# Self-study: a nanobody on the Stenotrophomonas antidote protein

The target is an addiction module antidote protein from Stenotrophomonas, and the binder is a nanobody. Read every binding effect here as a prediction: structures and outcomes alike are computed, not measured. Residue numbers simply count along each chain as shown.

Target sequence: MSKLKTIPFDPADYLADDVAIATYLSEALAAGDAGHFQEALGTVARARGMGGVAEVSGLGRESLYKALRPGAHPRFDTVQRVLSALGVHLIVQAGKA

Starting nanobody: QVQLQESGGGLVQAGGSLRLSCAGSGRISSFSAIAWFRQAPGKEREFVSSIYMRLGTSVYRDSVKGRFTIARDNAANAVYLQMNSLKPEDTAVYYCAALDEKTVYAYWGQGTQVTVSS

The two are predicted to dock like this:
């Protein structure tokens, strides 16, 4: 059953800079579900603009849409290219982060 | 379903402080984030701050960094926004929102008025 359809004014407003994006994606990654992280990545890319992300990442628009489609399993190198295009990168930390 | 209630708003002189509270009828820690937004008359609602429930990390709008602090109190099932060094530009209705883990959909409170006089 879907939740009440109320959205933030503009996802781009709260995902507007690199810190906000990194914080959002880190929270999604902490869930421990790769599918959840992939969906969060798609949300950020759409909020920032799929055309711009495709251009900076060097992916074609069709390839980007396929990678970020719900349920997709993009290769890790594709994920890294998208993250770089969003101005963020992954860091591995020991212990509880 | 969850209901959110903001409190703590009011009238304060510039340079003053207020602490807003966002309390939930259900466990707010089950959401991805609790966020504060604000809306001044004639303007669009804008993001202020958020706290993420899994990692406990916080994000702030640039214009409030260093002046506002968001924190959660799991025992009280609440999130607080401590607002210091208030400016007239901070005058707005402040809303809290609980953000769903998988979507951009949110549950919103009804808002609390903050008025900062010079």
């Amino acid at each position: 059953m879907s939740k009440l359809k109320t959205i933030p004014f503009d996802p781009a407003d709260y995902l507007a800079d690199d810190v906000a994006i990194a914080t959002y994606l880190s929270e999604a990654l902490a869930a421990g579900d790769a599918g959840h992280f992939q969906e969060a990545l798609g949300t950020v890319a759409r909020a920032r603009g799929m055309g711009g992300v495709a251009e900076v990442s060097g992916l074609g628009r069709e390839s980007l849409y396929k990678a970020l489609r719900p349920g997709a399993h993009p290769r890790f190198d594709t994920v890294q290219r998208v993250l770089s295009a969003l101005g963020v990168h992954l860091i591995v930390q020991a212990g509880k982060a | 379903q969850v209901q959110l209630q903001e409190s703590g708003g009011g009238l304060v002189q510039a340079g003053g402080s207020l602490r807003l509270s966002c309390a939930g009828s259900g466990r707010i820690s089950s959401f991805s984030a609790i966020a504060w937004f604000r809306q001044a008359p004639g303007k669009e609602r804008e993001f202020v701050s958020s706290i993420y429930m899994r990692l406990g990390t916080s994000v702030y709008r640039d214009s409030v960094k260093g002046r506002f602090t968001i924190a959660r109190d799991n025992a009280a099932n609440a999130v607080y926004l401590q607002m210091n060094s208030l400016k007239p530009e901070d005058t707005a209705v402040y809303y809290c929102a609980a953000l769903d883990e998988k979507t951009v959909y949110a549950y919103w409170g009804q808002g609390t008025q903050v008025t900062v006089s010079s």

## The site

The modelled site joins a loop near the target's start (Thr6, Ile7, Phe9) to helical residues Tyr14, Ala20, Thr23, Tyr24, Glu27, Ala30, Ala31 and His36. On the nanobody, CDR2 lies over the helices, with Arg54 in a salt bridge to target Glu27. CDR3 reaches His36 through Glu101 and the loop through Tyr105. Framework residues Phe37, Phe47 and Trp108 add aromatic contacts.

Each variant carries two substitutions on the parent, the best design so far. It becomes the new parent only if it comes out ahead.

## CDR2 over the helices, CDR3 over the loop

Q: What happens with Y52F in CDR2 and D100N in CDR3?

A: The variant comes out far behind in the prediction, and the parent stays. In the parent, Tyr52 packs against target Thr23, Tyr24 and Glu27, while Asp100 has no lasting contact. The variant yields no reliable placement, so its new contacts cannot be read. Phe keeps the aromatic ring, and the parent's contacts do not explain so large a loss.

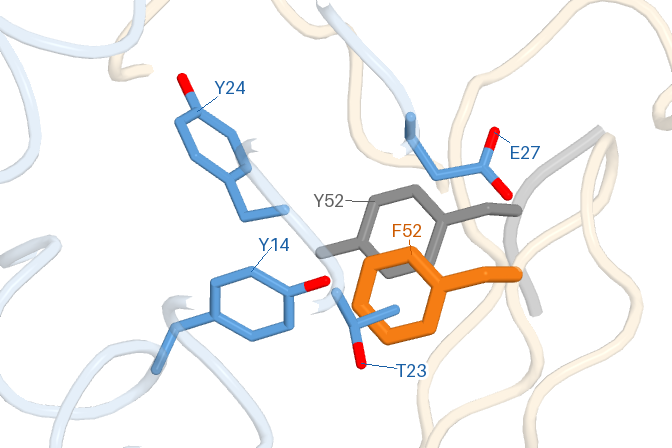
Y52F in close-up, with the old side chain gray, the new one orange and target residues Tyr14, Thr23, Tyr24 and Glu27 blue. Throughout, dashed lines are the polar contacts of just the one model drawn; the discussion ignores those that don't recur across predictions.

Q: What do E101F and V104K do, both in CDR3?

A: Predicted binding is greatly reduced, and the parent is kept. Glu101 had packed on target His36, and Val104 had only brushed Ile7, Pro8 and Pro11. No trustworthy pose emerges for the variant. One possible reason is that Lys104 puts a charge beside nonpolar target residues, though Phe101 may share the blame.

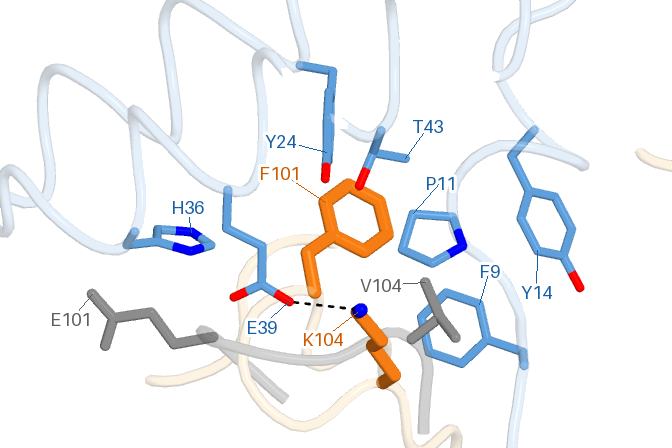
E101F and V104K in close-up, with target residues including Phe9, Pro11, Tyr14 and His36.

Q: How does the parent respond to L55M in CDR2 with Y107E in CDR3?

A: This variant is far inferior by the score, so the parent is unchanged. Leu55 packs on target Ser26, Glu27 and Ala30, and its backbone hydrogen-bonds to Glu27. Tyr107 makes only slight contact with Leu4. The model cannot place the variant with confidence. Met resembles Leu in character, so the charge of Glu107 near nonpolar Leu4 may matter more, but the pair is not separated.

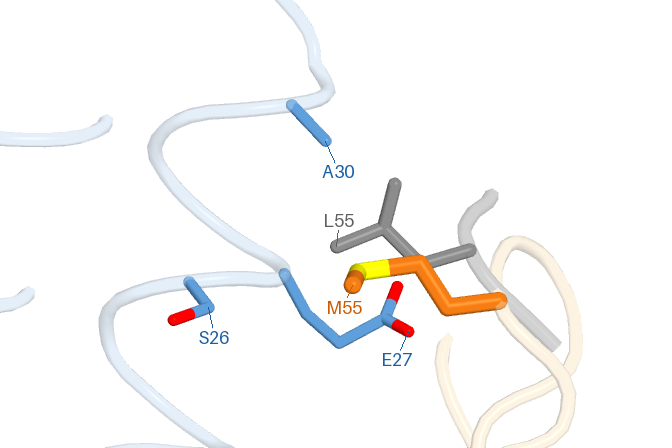
L55M in close-up, with target residues Ser26, Glu27 and Ala30.

## Glu27 and the aromatic patch

Q: Try L55R in CDR2 with E101L in CDR3. Where does predicted affinity go?

A: It increases, and this variant becomes the parent. Arg55 forms a salt bridge with target Glu27 and packs on Ala30, while Arg54 gives up its own salt bridge to Glu27. Leu101 leaves His36 for Phe9, Tyr14 and Tyr24, and its backbone hydrogen-bonds to Tyr24. Ser50 and Tyr52 now also reach Tyr14. A nonpolar Leu plausibly suits that aromatic patch better than a charged Glu, but the gain belongs to the pair.

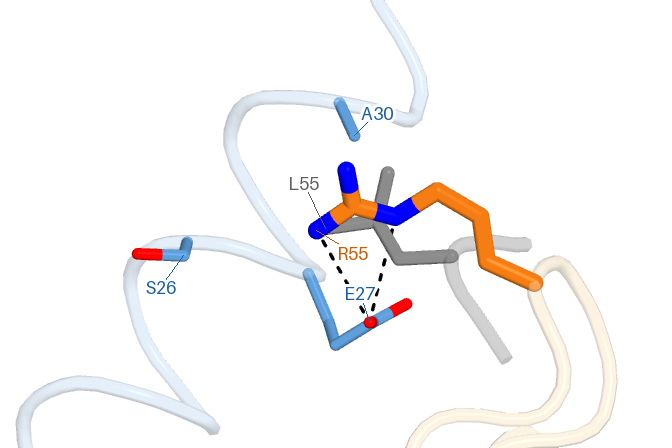
L55R in close-up, with target residues Ser26, Glu27 and Ala30.

Q: What follows from R55K and T57P, both in CDR2?

A: The variant scores far below the parent, which remains in place. Arg55 had its salt bridge to target Glu27, and Thr57 packed on Thr23 and hydrogen-bonded to Glu27. The variant has no dependable pose. Lys keeps the positive charge, whereas Pro has no hydroxyl to hydrogen-bond, which may contribute to the loss.

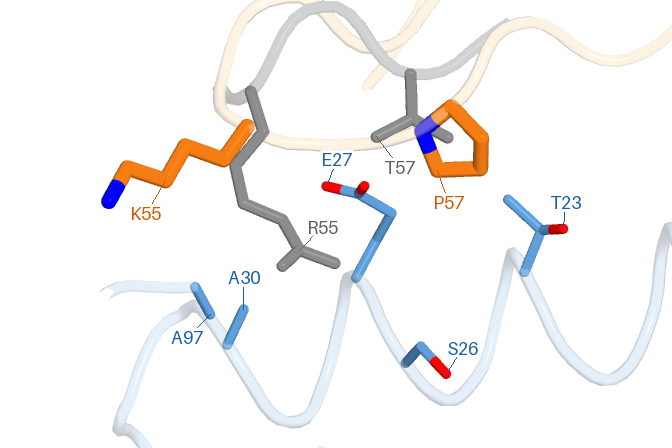
R55K and T57P laid onto the parent's pose, with target residues including Thr23, Glu27 and Ala30.

Q: And Y52V in CDR2 with L99W in CDR3?

A: Predicted affinity decreases sharply, and the parent holds. Tyr52 hydrogen-bonds to target Tyr14 and packs on Tyr14, Thr23 and Glu27. Leu99 packs on Phe9 and Tyr14. With the variant, the prediction settles on no clear arrangement. Val is smaller and cannot supply the hydrogen bond, a likely handicap, although Trp99 changes the neighbouring contact too.

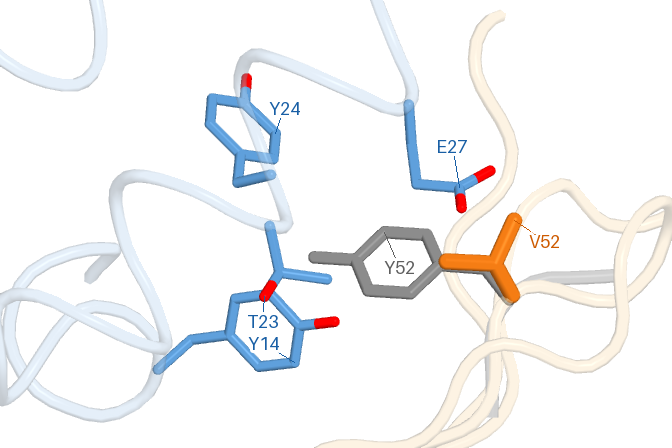
Y52V laid onto the parent's pose, with target residues Tyr14, Thr23, Tyr24 and Glu27.

## Tyr14 and the edges of the site

Q: What is the effect of S50N in CDR2 and L99I in CDR3?

A: The variant is inferior by the score, and the parent stays. Ser50 had hydrogen-bonded to target Tyr14 and packed on it, but Asn50 finds no stable contact. Ile99 keeps Phe9 and loses Tyr14. Tyr52 also lets go of Tyr14, and Leu101 of Phe9. Asn's larger side chain may fit less well beside Tyr14.

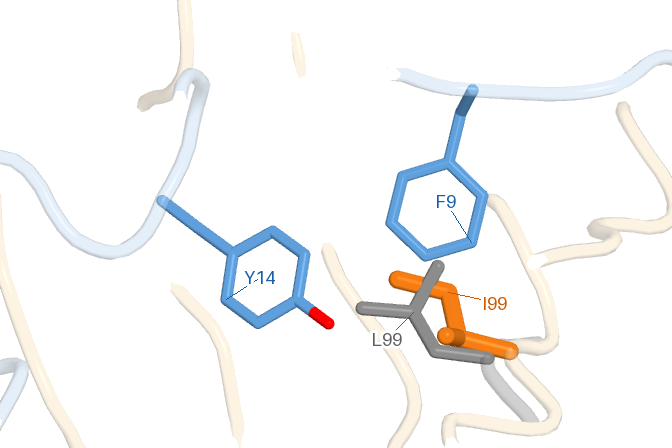
L99I in close-up, with target residues Phe9 and Tyr14.

Q: Does the parent gain or lose from R54M and V59Q, both in CDR2?

A: It loses: the variant comes out behind and is not carried forward. Met54 packs on target Ala30 and Ala31, where Arg54 had touched only Ala31. Gln59 keeps Val59's contacts with Ala20 and Thr23. Ala106 gains Phe9, while Thr57 loses Thr23. These contacts hardly explain the drop, though polar Gln may suit Ala20 less well than Val does.

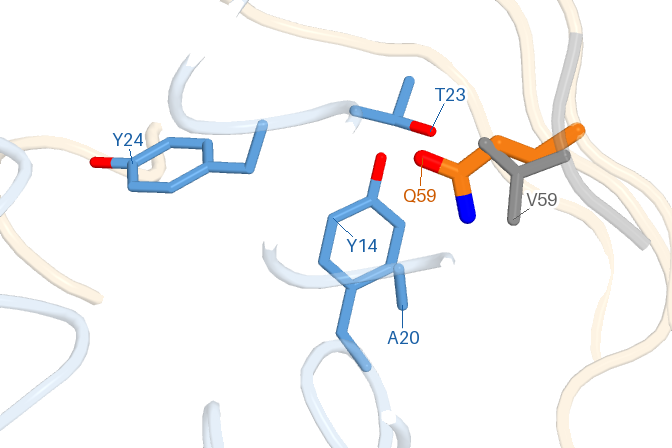
V59Q in close-up, with target residues Tyr14, Ala20, Thr23 and Tyr24.

Q: How does R55T in CDR2 fare alongside Y105W in CDR3?

A: Predicted binding is reduced, and the parent is retained. Thr55 hardly reaches target Glu27, yet Arg54 takes up the salt bridge there, and Lys65 forms another with Asp17. Thr57 loses its hydrogen bond to Glu27. Tyr105 had packed on Thr6, Ile7 and Pro8, and Trp105 keeps only Ile7. Trp's bulk may be hard to accommodate here, but Thr55 could contribute as well.

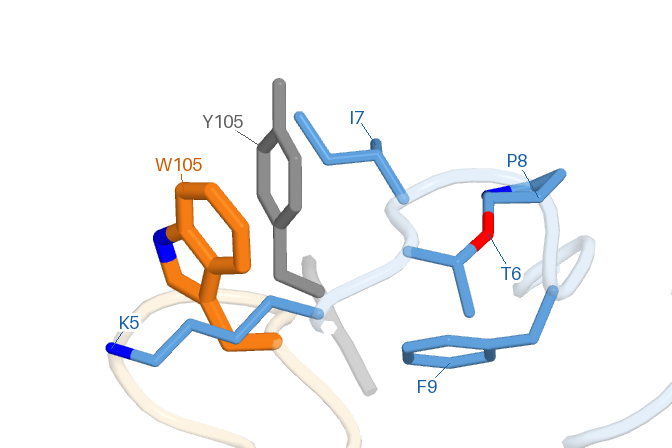
Y105W in close-up, with target residues Lys5, Thr6, Ile7, Pro8 and Phe9.

## CDR3 from Phe9 to His36

Q: What becomes of R55N in CDR2 with L101F in CDR3?

A: The variant comes out far behind, leaving the parent as it was. Arg55 held the salt bridge to target Glu27. Leu101 packed on Phe9, Tyr14 and Tyr24, with a backbone hydrogen bond to Tyr24. No confident structure replaces these contacts. Phe is bulkier than Leu and may crowd the patch, though Asn55 cannot be excluded as the cause.

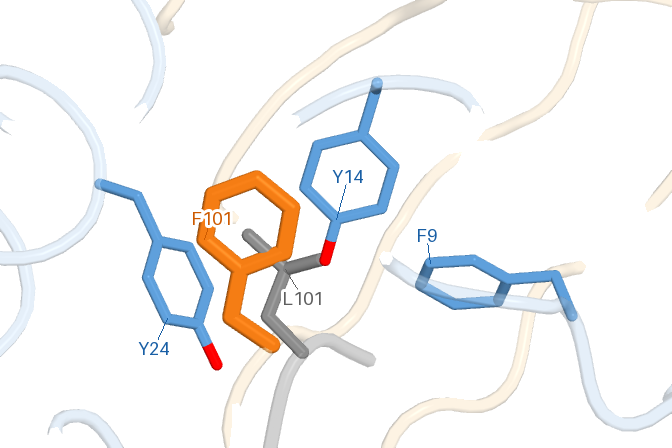
L101F in close-up, with target residues Phe9, Tyr14 and Tyr24.

Q: What do K102Y and Y107M bring, both in CDR3?

A: Predicted binding is essentially unchanged, so the parent stays. Lys102 packs on target His36, whereas Tyr102 packs on Ala28. Met107 keeps Tyr107's contact with Thr6 and adds Lys5. Phe37 gains Asp13 and Ala106 gains Phe9, while Thr57 loses Thr23. Gains and losses seem roughly to cancel.

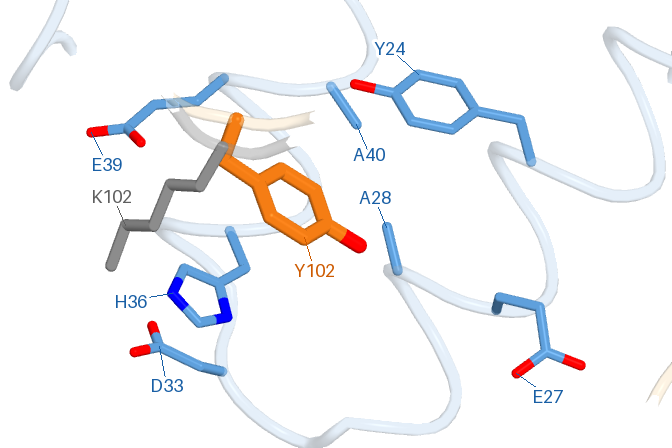
K102Y in close-up, with target residues including Ala28, His36 and Glu39.

Q: Now K102R with Y105Q, again both in CDR3. What changes?

A: The variant scores far above the parent and replaces it. Arg102 stays packed on target His36 and adds a salt bridge with Glu39. Gln105 hydrogen-bonds to Thr6 and packs on Thr6 and Pro8, giving up Ile7. Phe37 gains Phe9, and Phe47 gains Asp13, while Arg55 keeps its salt bridge but loses its packing. The new pairing of opposite charges probably helps, though Gln105 may deserve part of the credit.

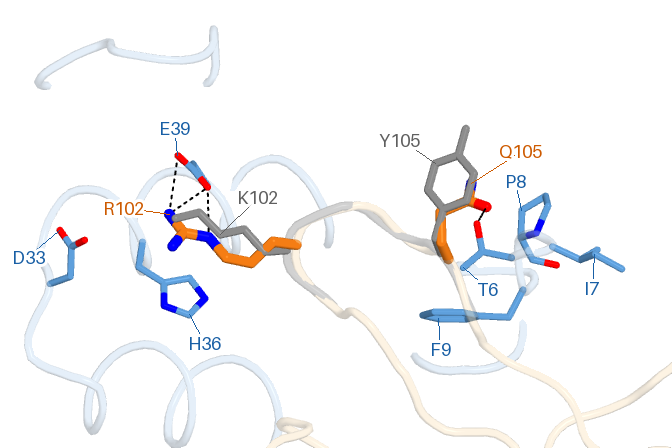
K102R and Y105Q in close-up, with target residues including Thr6, Pro8, His36 and Glu39.

## Both loops, from Glu39 back to Thr6

Q: What does the prediction make of Y52N in CDR2 and R102I in CDR3?

A: It places the variant far behind, and the parent is kept. Tyr52 hydrogen-bonds to target Tyr14 and packs on Thr23 and Glu27. Arg102 packs on His36 and pairs with Glu39. The variant's pose is too uncertain to interpret. Ile cannot form a salt bridge, and Asn lacks an aromatic ring, so either loss may count.

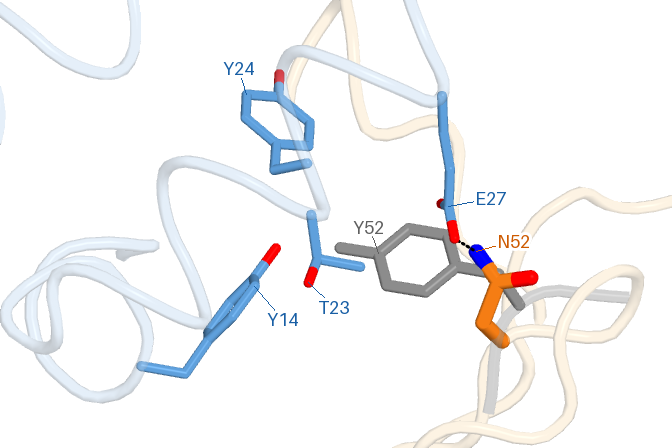
Y52N in close-up, with target residues Tyr14, Thr23, Tyr24 and Glu27.

Q: How do R55Y in CDR2 and V104F in CDR3 perform together?

A: They come out ahead, giving a new parent. Tyr55 packs on target Ala30 in place of Arg55's salt bridge to Glu27, and Arg54 takes that salt bridge over. Phe104 keeps Val104's backbone hydrogen bond with Phe9 and its packing on Phe9 and Pro11, then adds Tyr14, Tyr24 and Thr43. Thr57 loses its hydrogen bond to Glu27. The larger aromatic side chain at 104 plausibly helps by covering more of the nonpolar surface, but Tyr55 is not ruled out.

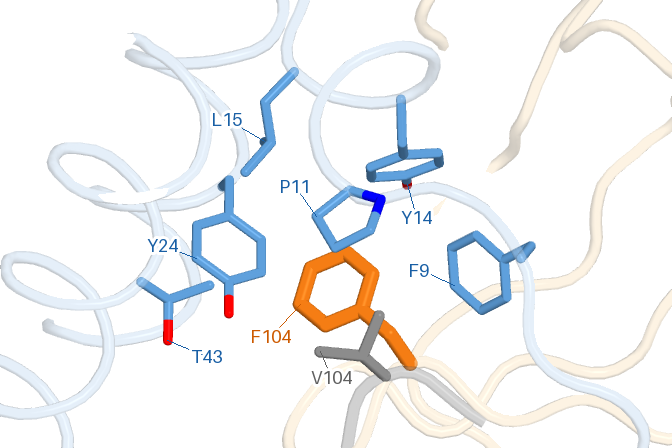
V104F in close-up, with target residues including Phe9, Pro11, Tyr14, Tyr24 and Thr43.

Q: What is the result of R54L in CDR2 with R102G in CDR3?

A: The variant is far inferior by the score, and the parent remains. Arg54 had its salt bridge with target Glu27 and packed on Ala30, while Leu54 scarcely meets Glu27. Arg102 had bonded to His36 and Glu39, but Gly102 has no steady contact. Losing both positive charges opposite acidic residues is a likely reason.

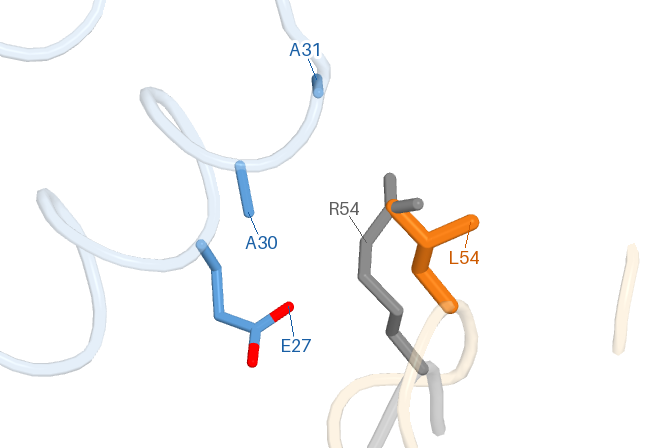
R54L in close-up, with target residues Glu27, Ala30 and Ala31.

Q: What happens with Q105W and A106Y, side by side in CDR3?

A: Predicted binding falls steeply, and the parent is not replaced. Gln105 hydrogen-bonds to target Thr6 and packs on Thr6 and Pro8. Ala106 shares a backbone hydrogen bond with Ile7 and packs on Phe9. The variant gives no firm pose. Two much larger side chains may not fit against this loop, but neither is tested alone.

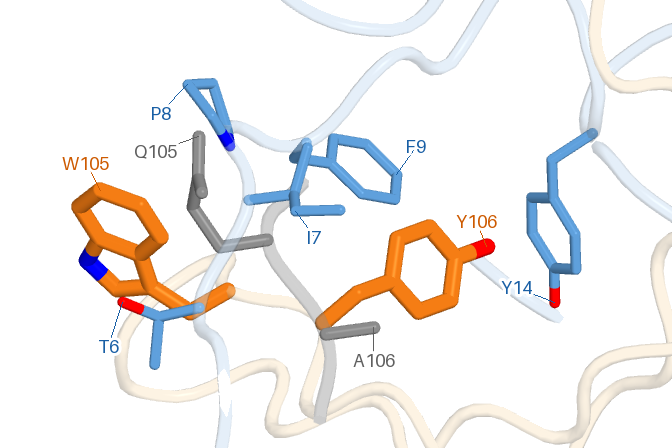
Q105W and A106Y in close-up, with target residues including Thr6, Ile7, Pro8 and Phe9.

## The overall best

The best design is the variant that brought in R55Y and V104F. It differs from the start by L55Y, E101L, K102R, V104F and Y105Q, and it scores far above it.

Final nanobody: QVQLQESGGGLVQAGGSLRLSCAGSGRISSFSAIAWFRQAPGKEREFVSSIYMRYGTSVYRDSVKGRFTIARDNAANAVYLQMNSLKPEDTAVYYCAALDLRTFQAYWGQGTQVTVSS

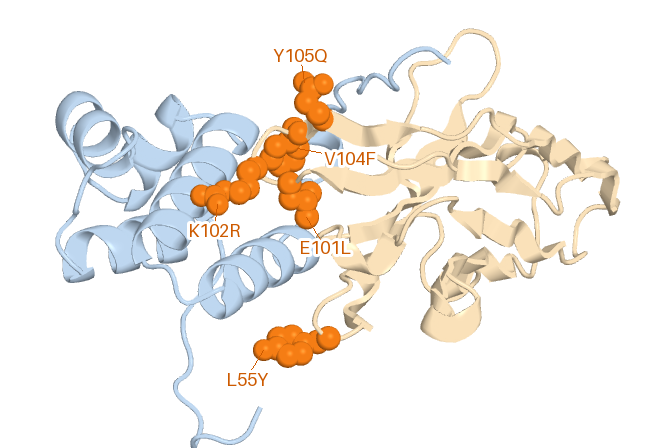
The whole final complex, with the target pale blue, the binder pale orange and the side chains that differ from the start as orange spheres.

## What this target wants from a binder

The predictions favor a nonpolar CDR3 core against target Phe9, Tyr14 and Tyr24: Leu at 99 and 101, and Phe at 104. Both variants with Phe101 fall far behind, so more bulk is not always better, though each carried a second substitution.

They also favor positive charge opposite the target's acidic residues: Arg54 for Glu27 and Arg102 for Glu39. In CDR2, Tyr52 serves Tyr14, Thr23 and Glu27, and every replacement tried there falls far behind, always with a partner. Ser50 suits Tyr14. Position 55 is less clear, since Arg and later Tyr both appear in improved variants.

Near the target's Thr6 and Ile7, a polar Gln105 and a small Ala106 look suitable. What to avoid, by these predictions, is Trp at 105, loss of Arg at 54 and 102 together, and charge at 104 or 107. Because substitutions were always paired, each of these lessons remains tentative.